Scientist: Competence protein ComGF from Bacillus subtilis presents helices and strands on which greasy side chains lie among polar and charged ones. How does a minibinder cover such a surface without burying polar groups unpaired?

The target is: MLISGSLAAIIHLFLSRQQEHDGFTQQEWMISIEQMMNECKESQAVKTAEHGSVLICTNLSGQDIRFDIYHSMIRKRVDGKGHVPILDHITAMKADIENGVVLLKIESEDQKVYQTAFPVYSYLGGG

The starting binder is: SIEKEIQKKIDKVTKKIVKALKENGLDNAAMGAKEFLKLPSVKLQLKGIRHFLQAVIKFISDEEYKELKKDLKEYLKEVEELEKELASN

This is the structural model for those sequences.
């Protein structure tokens, strides 16, 4: 049956195109956000730089934990040193801070957009 | 006590918020919402949850998350009413 052969070829082409997409997975997203949240939620200060493409959390020891874009990945640095990959295969990151809440939007290389929000306790408990 | 009663209502509305976020694929935002329950007072928990809802509502797309926004706005109103209830006692 022509349909059987053509369908197999179409399915194979579709699966091959899916495998050629170069983005991050849902599991990588969740792990990465948990890392970023854990660094920032108990920090004494948080700010953004470079129009939201840089997120900086100052921990209780006074160290600046910097999340920025390096090539196609989000990288963590501590006091300007080190290269810890957080999330690869991104095209953009936008961090915003509103009323003690960090808002993150991250675009994957496969054009999917991922969004989250988490607290910074020092801003919420401070009066 | 009023504070214990309000605490139970905070826990209930927070569960609604978490469920709505997870159902819409915003699991990390849902995880973040629970962190506000760790604030040391009912007053601060309500303030934190209100700010969280306001930020998320502003941040997410109207077109993609229309029904979620409607639910979150309803929960925001519940939180604001609890803040008024706490302030009046």
């Amino acid at each position: 049956m022509l349909i059987s052969g053509s369908l197999a070829a179409i399915i194979h082409l579709f699966l091959s195109r899916q495998q050629e997409h170069d983005g991050f997975t849902q599991q990588e997203w969740m792990i990465s956000i948990e890392q970023m949240m854990n660094e920032c939620k108990e920090s004494q200060a948080v700010k953004t730089a470079e129009h939201g493409s840089v997120l900086i959390c100052t921990n209780l020891s006074g160290q600046d934990i910097r999340f920025d874009i390096y090539h196609s990945m989000i990288r963590k640095r501590v006091d300007g040193k080190g290269h810890v990959p957080i999330l690869d295969h991104i095209t953009a990151m936008k961090a915003d801070i509103e009323n003690g809440v960090v808002l993150l939007k991250i675009e994957s290389e496969d054009q999917k957009v991922y969004q989250t929000a988490f607290p910074v306790y020092s801003y919420l408990g401070g009066g | 006590s009023i504070e214990k009663e309000i605490q139970k209502k905070i826990d209930k509305v927070t569960k609604k918020i978490v469920k709505a976020l997870k159902e819409n694929g915003l699991d990390n935002a849902a995880m973040g919402a629970k962190e506000f329950l760790k604030l040391p007072s009912v007053k601060l928990q309500l303030k934190g949850i209100r700010h969280f809802l306001q930020a998320v509502i502003k941040f997410i797309s109207d077109e993609e998350y229309k029904e979620l926004k409607k639910d979150l706005k309803e929960y925001l109103k519940e939180v604001e009413e609890l803040e008024k209830e706490l302030a009046s006692n």

Colleague: We can compare swaps, each made on the template, meaning the best design so far. All structures and binding changes here are computed by a model, and none is measured.

Scientist: M31V, in binder helix 2: keep or toss?

Colleague: Either; predicted binding is about the same. The model cannot place the binder reliably with methionine or valine, so there are no contacts to interpret. Met31 stays.

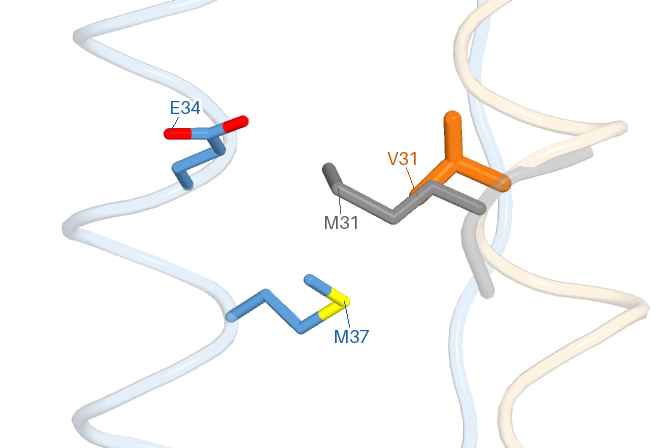
M31V near target Glu34 and Met37, with the old side chain gray, the new one orange and target residues blue. Each close-up shows one of several predicted models, with close polar atoms joined by dashes; the text follows the consensus of the predictions, so the two can differ.

Scientist: After N28T in helix 2 and H51Y in helix 3, does binding go down?

Colleague: No, predicted binding rises sharply, and this becomes the template. The binder now has a credible placement. Its Thr28 hydrogen-bonds to target Trp29 and Thr116 and rests against Trp29, Met30 and Ile33, while its Tyr51 meets target Asn99 and Leu124. Neither swap can be credited alone.

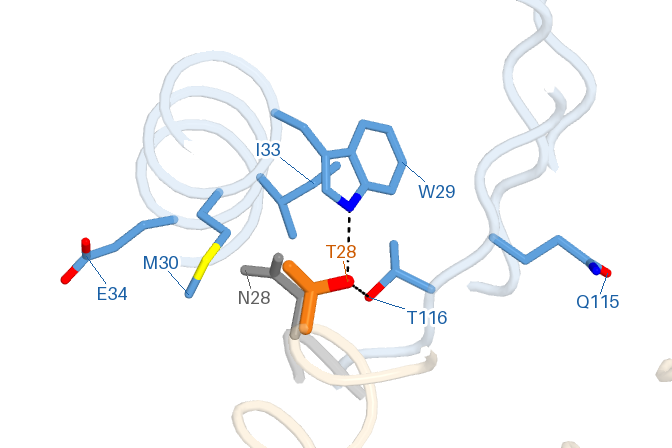
N28T with target Trp29, Met30, Ile33 and Thr116.

Scientist: Might Y51N be expected to bind more poorly?

Colleague: No; it should bind better, and Asn51 joins the template. It gives up tyrosine's contact with target Leu124 but stays against the target's loop residue Asn99 and hydrogen-bonds to its backbone. That bond may be worth more than the ring's bulk.

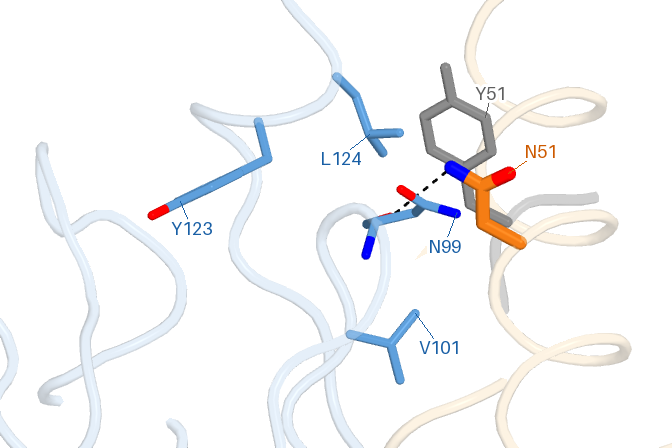
Y51N with target Asn99, Val101 and Leu124.

Scientist: Which way does binding move with K47W, in helix 3?

Colleague: Steeply downward in the prediction, so Lys47 stays. Lysine lies against target Leu124, and tryptophan also reaches Asn99 and Gly127. However, binder Asn51 trades its bond to the target's Asn99 backbone for one to the side chain, and binder Leu26 and Ala29 lose packing. The large ring may shift the binder.

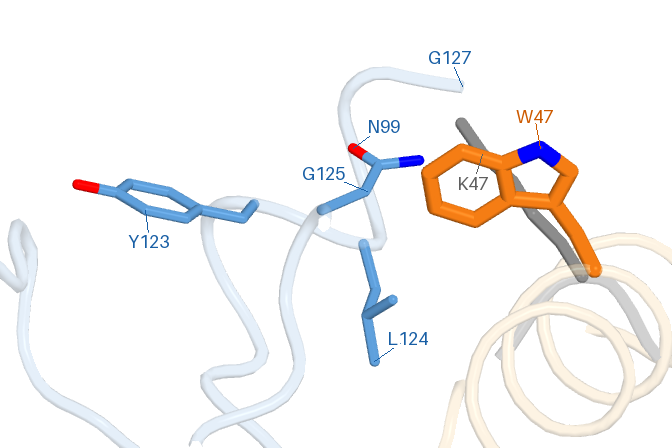
K47W with target Asn99, Leu124 and Gly127.

Scientist: Up, down or flat for V56I, in helix 3?

Colleague: Flat, as modelled. Both side chains only graze target Leu103 and Ala117, so the extra carbon seems to add little. Val56 remains.

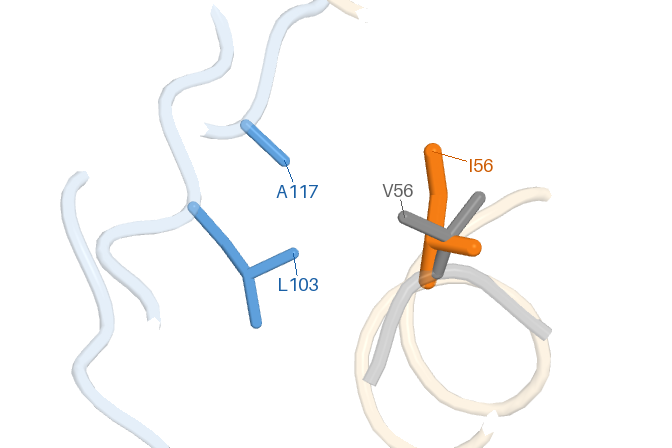
V56I with target Leu103 and Ala117.

Scientist: Y65L, in a binder loop: keep or toss?

Colleague: Toss; predicted binding worsens. Tyrosine brushes target Gln115, and leucine makes no lasting contact. Elsewhere, binder Phe36 leaves target Leu124 and binder Ala55 leaves target Leu103, though other contacts form. The effect may be indirect, since so light a touch hardly explains it.

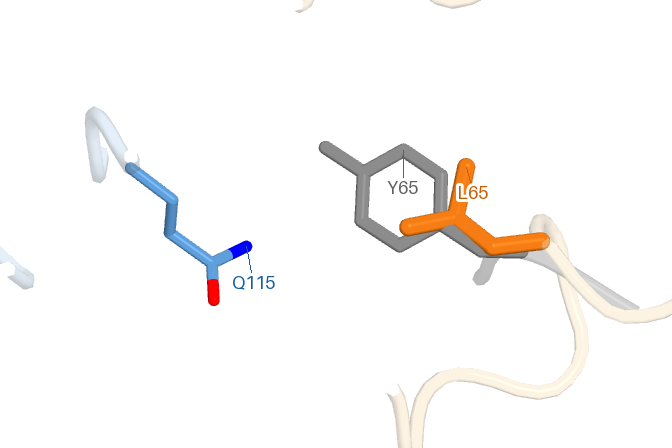
Y65L with target Gln115.

Scientist: Does binding drop with L44A in helix 3 plus A87E in helix 4?

Colleague: No, it is predicted to stay level, and neither is adopted. Binder position 44 only skims the target around Leu124 and Gly125 with either side chain, and position 87 has no stable contact before or after.

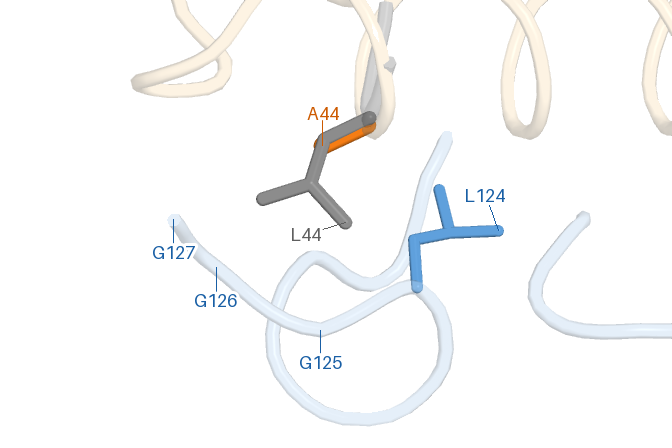
L44A with target Leu124, Gly125, Gly126 and Gly127.

Scientist: Would you expect poorer binding from T28S?

Colleague: No, better, and Ser28 enters the template. It keeps the hydrogen bonds to target Trp29 and Thr116 and adds one to the Gln115 backbone. Binder Asp27 and Met31 take over its contact with target Met30. Shedding threonine's methyl may let the hydroxyl settle closer to the strand.

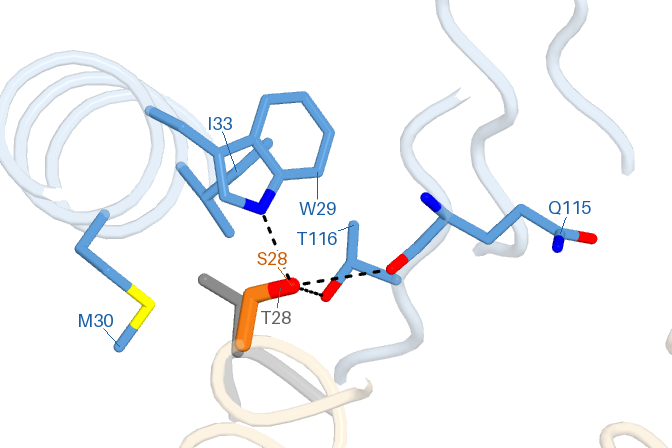
T28S with target Trp29, Met30, Gln115 and Thr116.

Scientist: In which direction does K58V, in helix 3, shift binding?

Colleague: Neither, by the prediction, so Lys58 stays. Valine loses the salt bridge to target Glu98 and finds no partner. Perhaps that bridge is worth little, as is common where water competes for the charges.

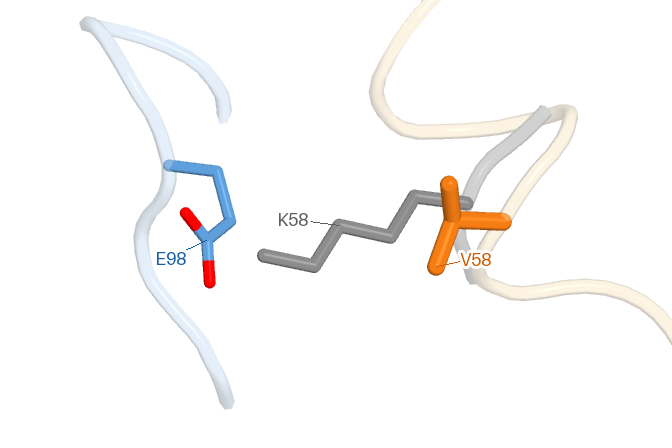
K58V with target Glu98.

Scientist: E35M, in helix 2: up, down or flat?

Colleague: Computed binding is flat, and Glu35 remains. Methionine loses the salt bridge to target Lys41 and the side-chain bond to Tyr121, but retains the backbone bond to Tyr121 and the packing against Met37 and Pro119. Those shared contacts may matter more than charge, or new packing by binder Phe36 may compensate.

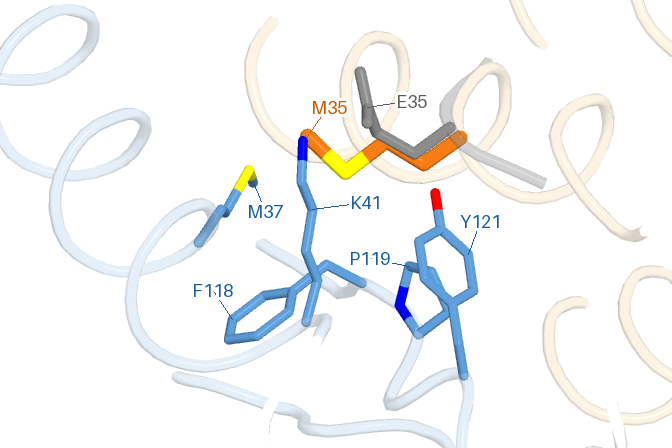
E35M with target Met37, Lys41, Pro119 and Tyr121.

Scientist: Keep or toss F52I, in helix 3?

Colleague: Toss; predicted binding is far worse. Both residues sit against target Val101 and Ala117, so the contacts alone don't explain it. A broad, flat ring may cover these small hydrophobic strand residues better than a branched chain does.

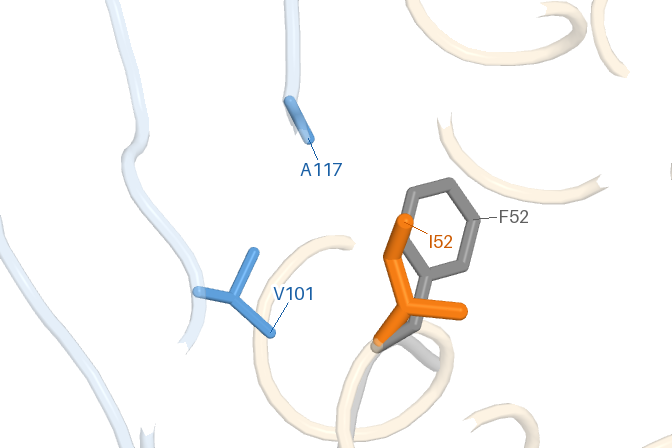
F52I with target Val101 and Ala117.

Scientist: With S28V and A29N together in helix 2, does binding fall?

Colleague: Yes, a large fall is predicted, so the template stands. Binder Val28 still touches target Trp29 and Ile33, but has no hydroxyl to bond with Trp29, Thr116 or the Gln115 backbone. Binder Asn29 bonds to the target's Thr116 backbone, whereas alanine bonded to Thr116 through its own backbone. The missing hydroxyl is a plausible cause, but either swap could contribute.

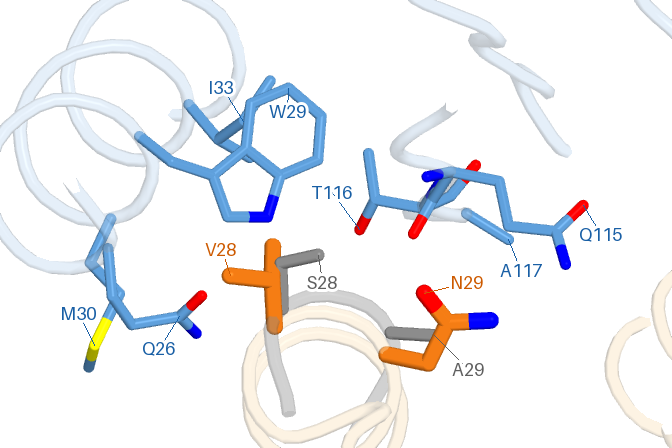
S28V and A29N with target Trp29, Ile33, Gln115 and Thr116.

Scientist: Might A29M bind more poorly?

Colleague: No; it should bind slightly better, and it becomes the template. Binder Met29 keeps alanine's contacts with target Thr116 and extends along the strand to Gln115 and Ala117. Binder Phe36 also gains target Val101 and Phe118. Packing lost by binder Leu26 and Lys47 may limit the benefit.

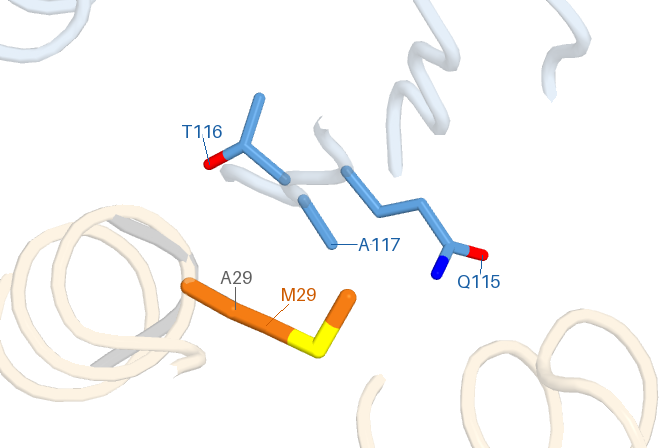
A29M with target Gln115, Thr116 and Ala117.

Scientist: What is the direction for S28F?

Colleague: Downward; modelled binding deteriorates, so Ser28 stays. The ring touches more of the target, including Gln26 and Tyr114, but forfeits serine's bonds to Trp29 and the Gln115 backbone. Binder Met29 also loses its backbone bond to target Thr116. Extra packing apparently cannot replace these bonds.

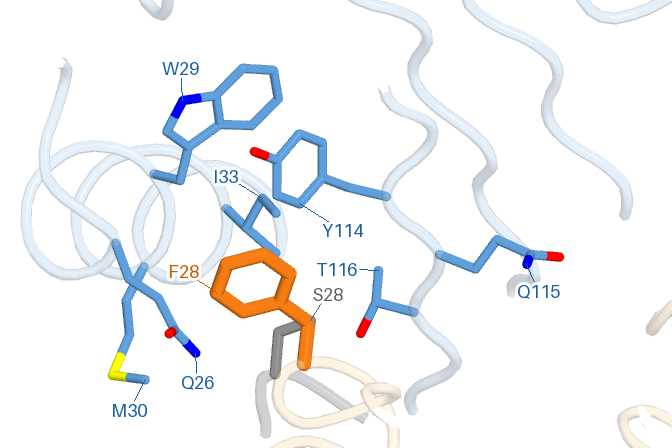
S28F with target Gln26, Trp29, Tyr114, Gln115 and Thr116.

Scientist: Is F59L, in helix 3, up, down or flat?

Colleague: Flat in the model, and Phe59 is retained. Leucine lets go of target Leu104 and Gln115 but holds Leu103 and Lys105, which suggests a smaller hydrophobic residue suffices here.

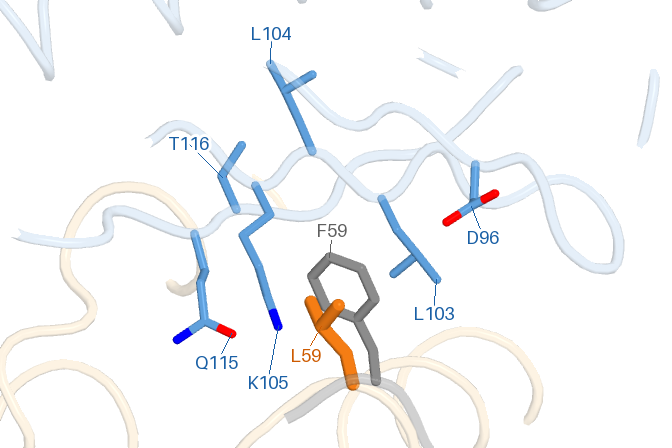
F59L with target Leu103, Leu104, Lys105 and Gln115.

Scientist: G32N, in helix 2: keep or toss?

Colleague: Either; expected binding is similar, and the template keeps Gly32. Glycine scarcely meets the target, while asparagine presses against target Met37 and Phe118 and bonds to Thr116 and the Ala117 backbone. Binder Ser28 loses its hydrogen bonds, though, so gains and losses may cancel.

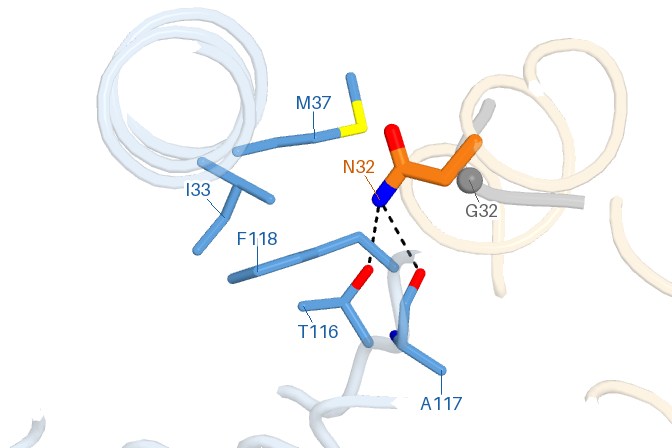
G32N with target Met37, Thr116, Ala117 and Phe118.

Scientist: Does binding go down after M31H with G32W?

Colleague: Yes, it is predicted to drop a long way, and neither is kept. Binder Met31 spans target Met30, Ile33, Glu34 and Met37, whereas histidine reaches only Met30. Binder Trp32 takes up much of that surface, and binder Ser28 loses its bonds to target Trp29 and Gln115. Crowding seems plausible, but the two effects cannot be separated.

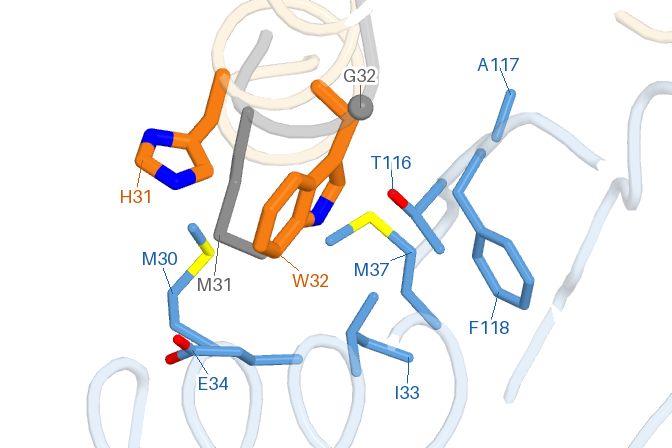
M31H and G32W with target Met30, Ile33, Glu34, Met37 and Phe118.

Scientist: Which design ranks highest overall?

Colleague: The one carrying N28S, A29M and H51N relative to the start. It is predicted to bind far better than the starting design, with a confidently modelled interface.

Its sequence is: SIEKEIQKKIDKVTKKIVKALKENGLDSMAMGAKEFLKLPSVKLQLKGIRNFLQAVIKFISDEEYKELKKDLKEYLKEVEELEKELASN

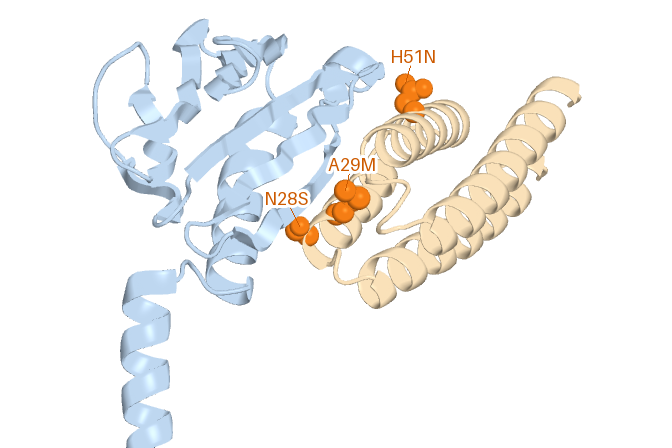
The final complex, with the target pale blue, the binder pale orange and side chains that differ from the start as orange spheres.

Scientist: So what does this target want from a binder?

Colleague: The predictions favor hydrogen bonds from small polar side chains on binder helices 2 and 3, alongside hydrophobic cover. Position 28 does best with serine, bonding to target Trp29 and the Gln115 backbone, and position 51 with asparagine, bonding to the target's Asn99 backbone. Position 52 favors phenylalanine over target Val101 and Ala117, and methionine at 29 adds a little along the strand. Binder Met31 and Phe36 supply further packing, though no design isolates their worth in this interface. Positions 35, 58 and 59 make contacts but tolerate the replacements tried.

The predictions argue against large rings at binder positions 28 and 47, against isoleucine at 52 or leucine at 65, and against the pairs S28V with A29N and M31H with G32W. Added contact tends not to pay when it displaces the hydrogen bonds of binder Ser28 or Asn51.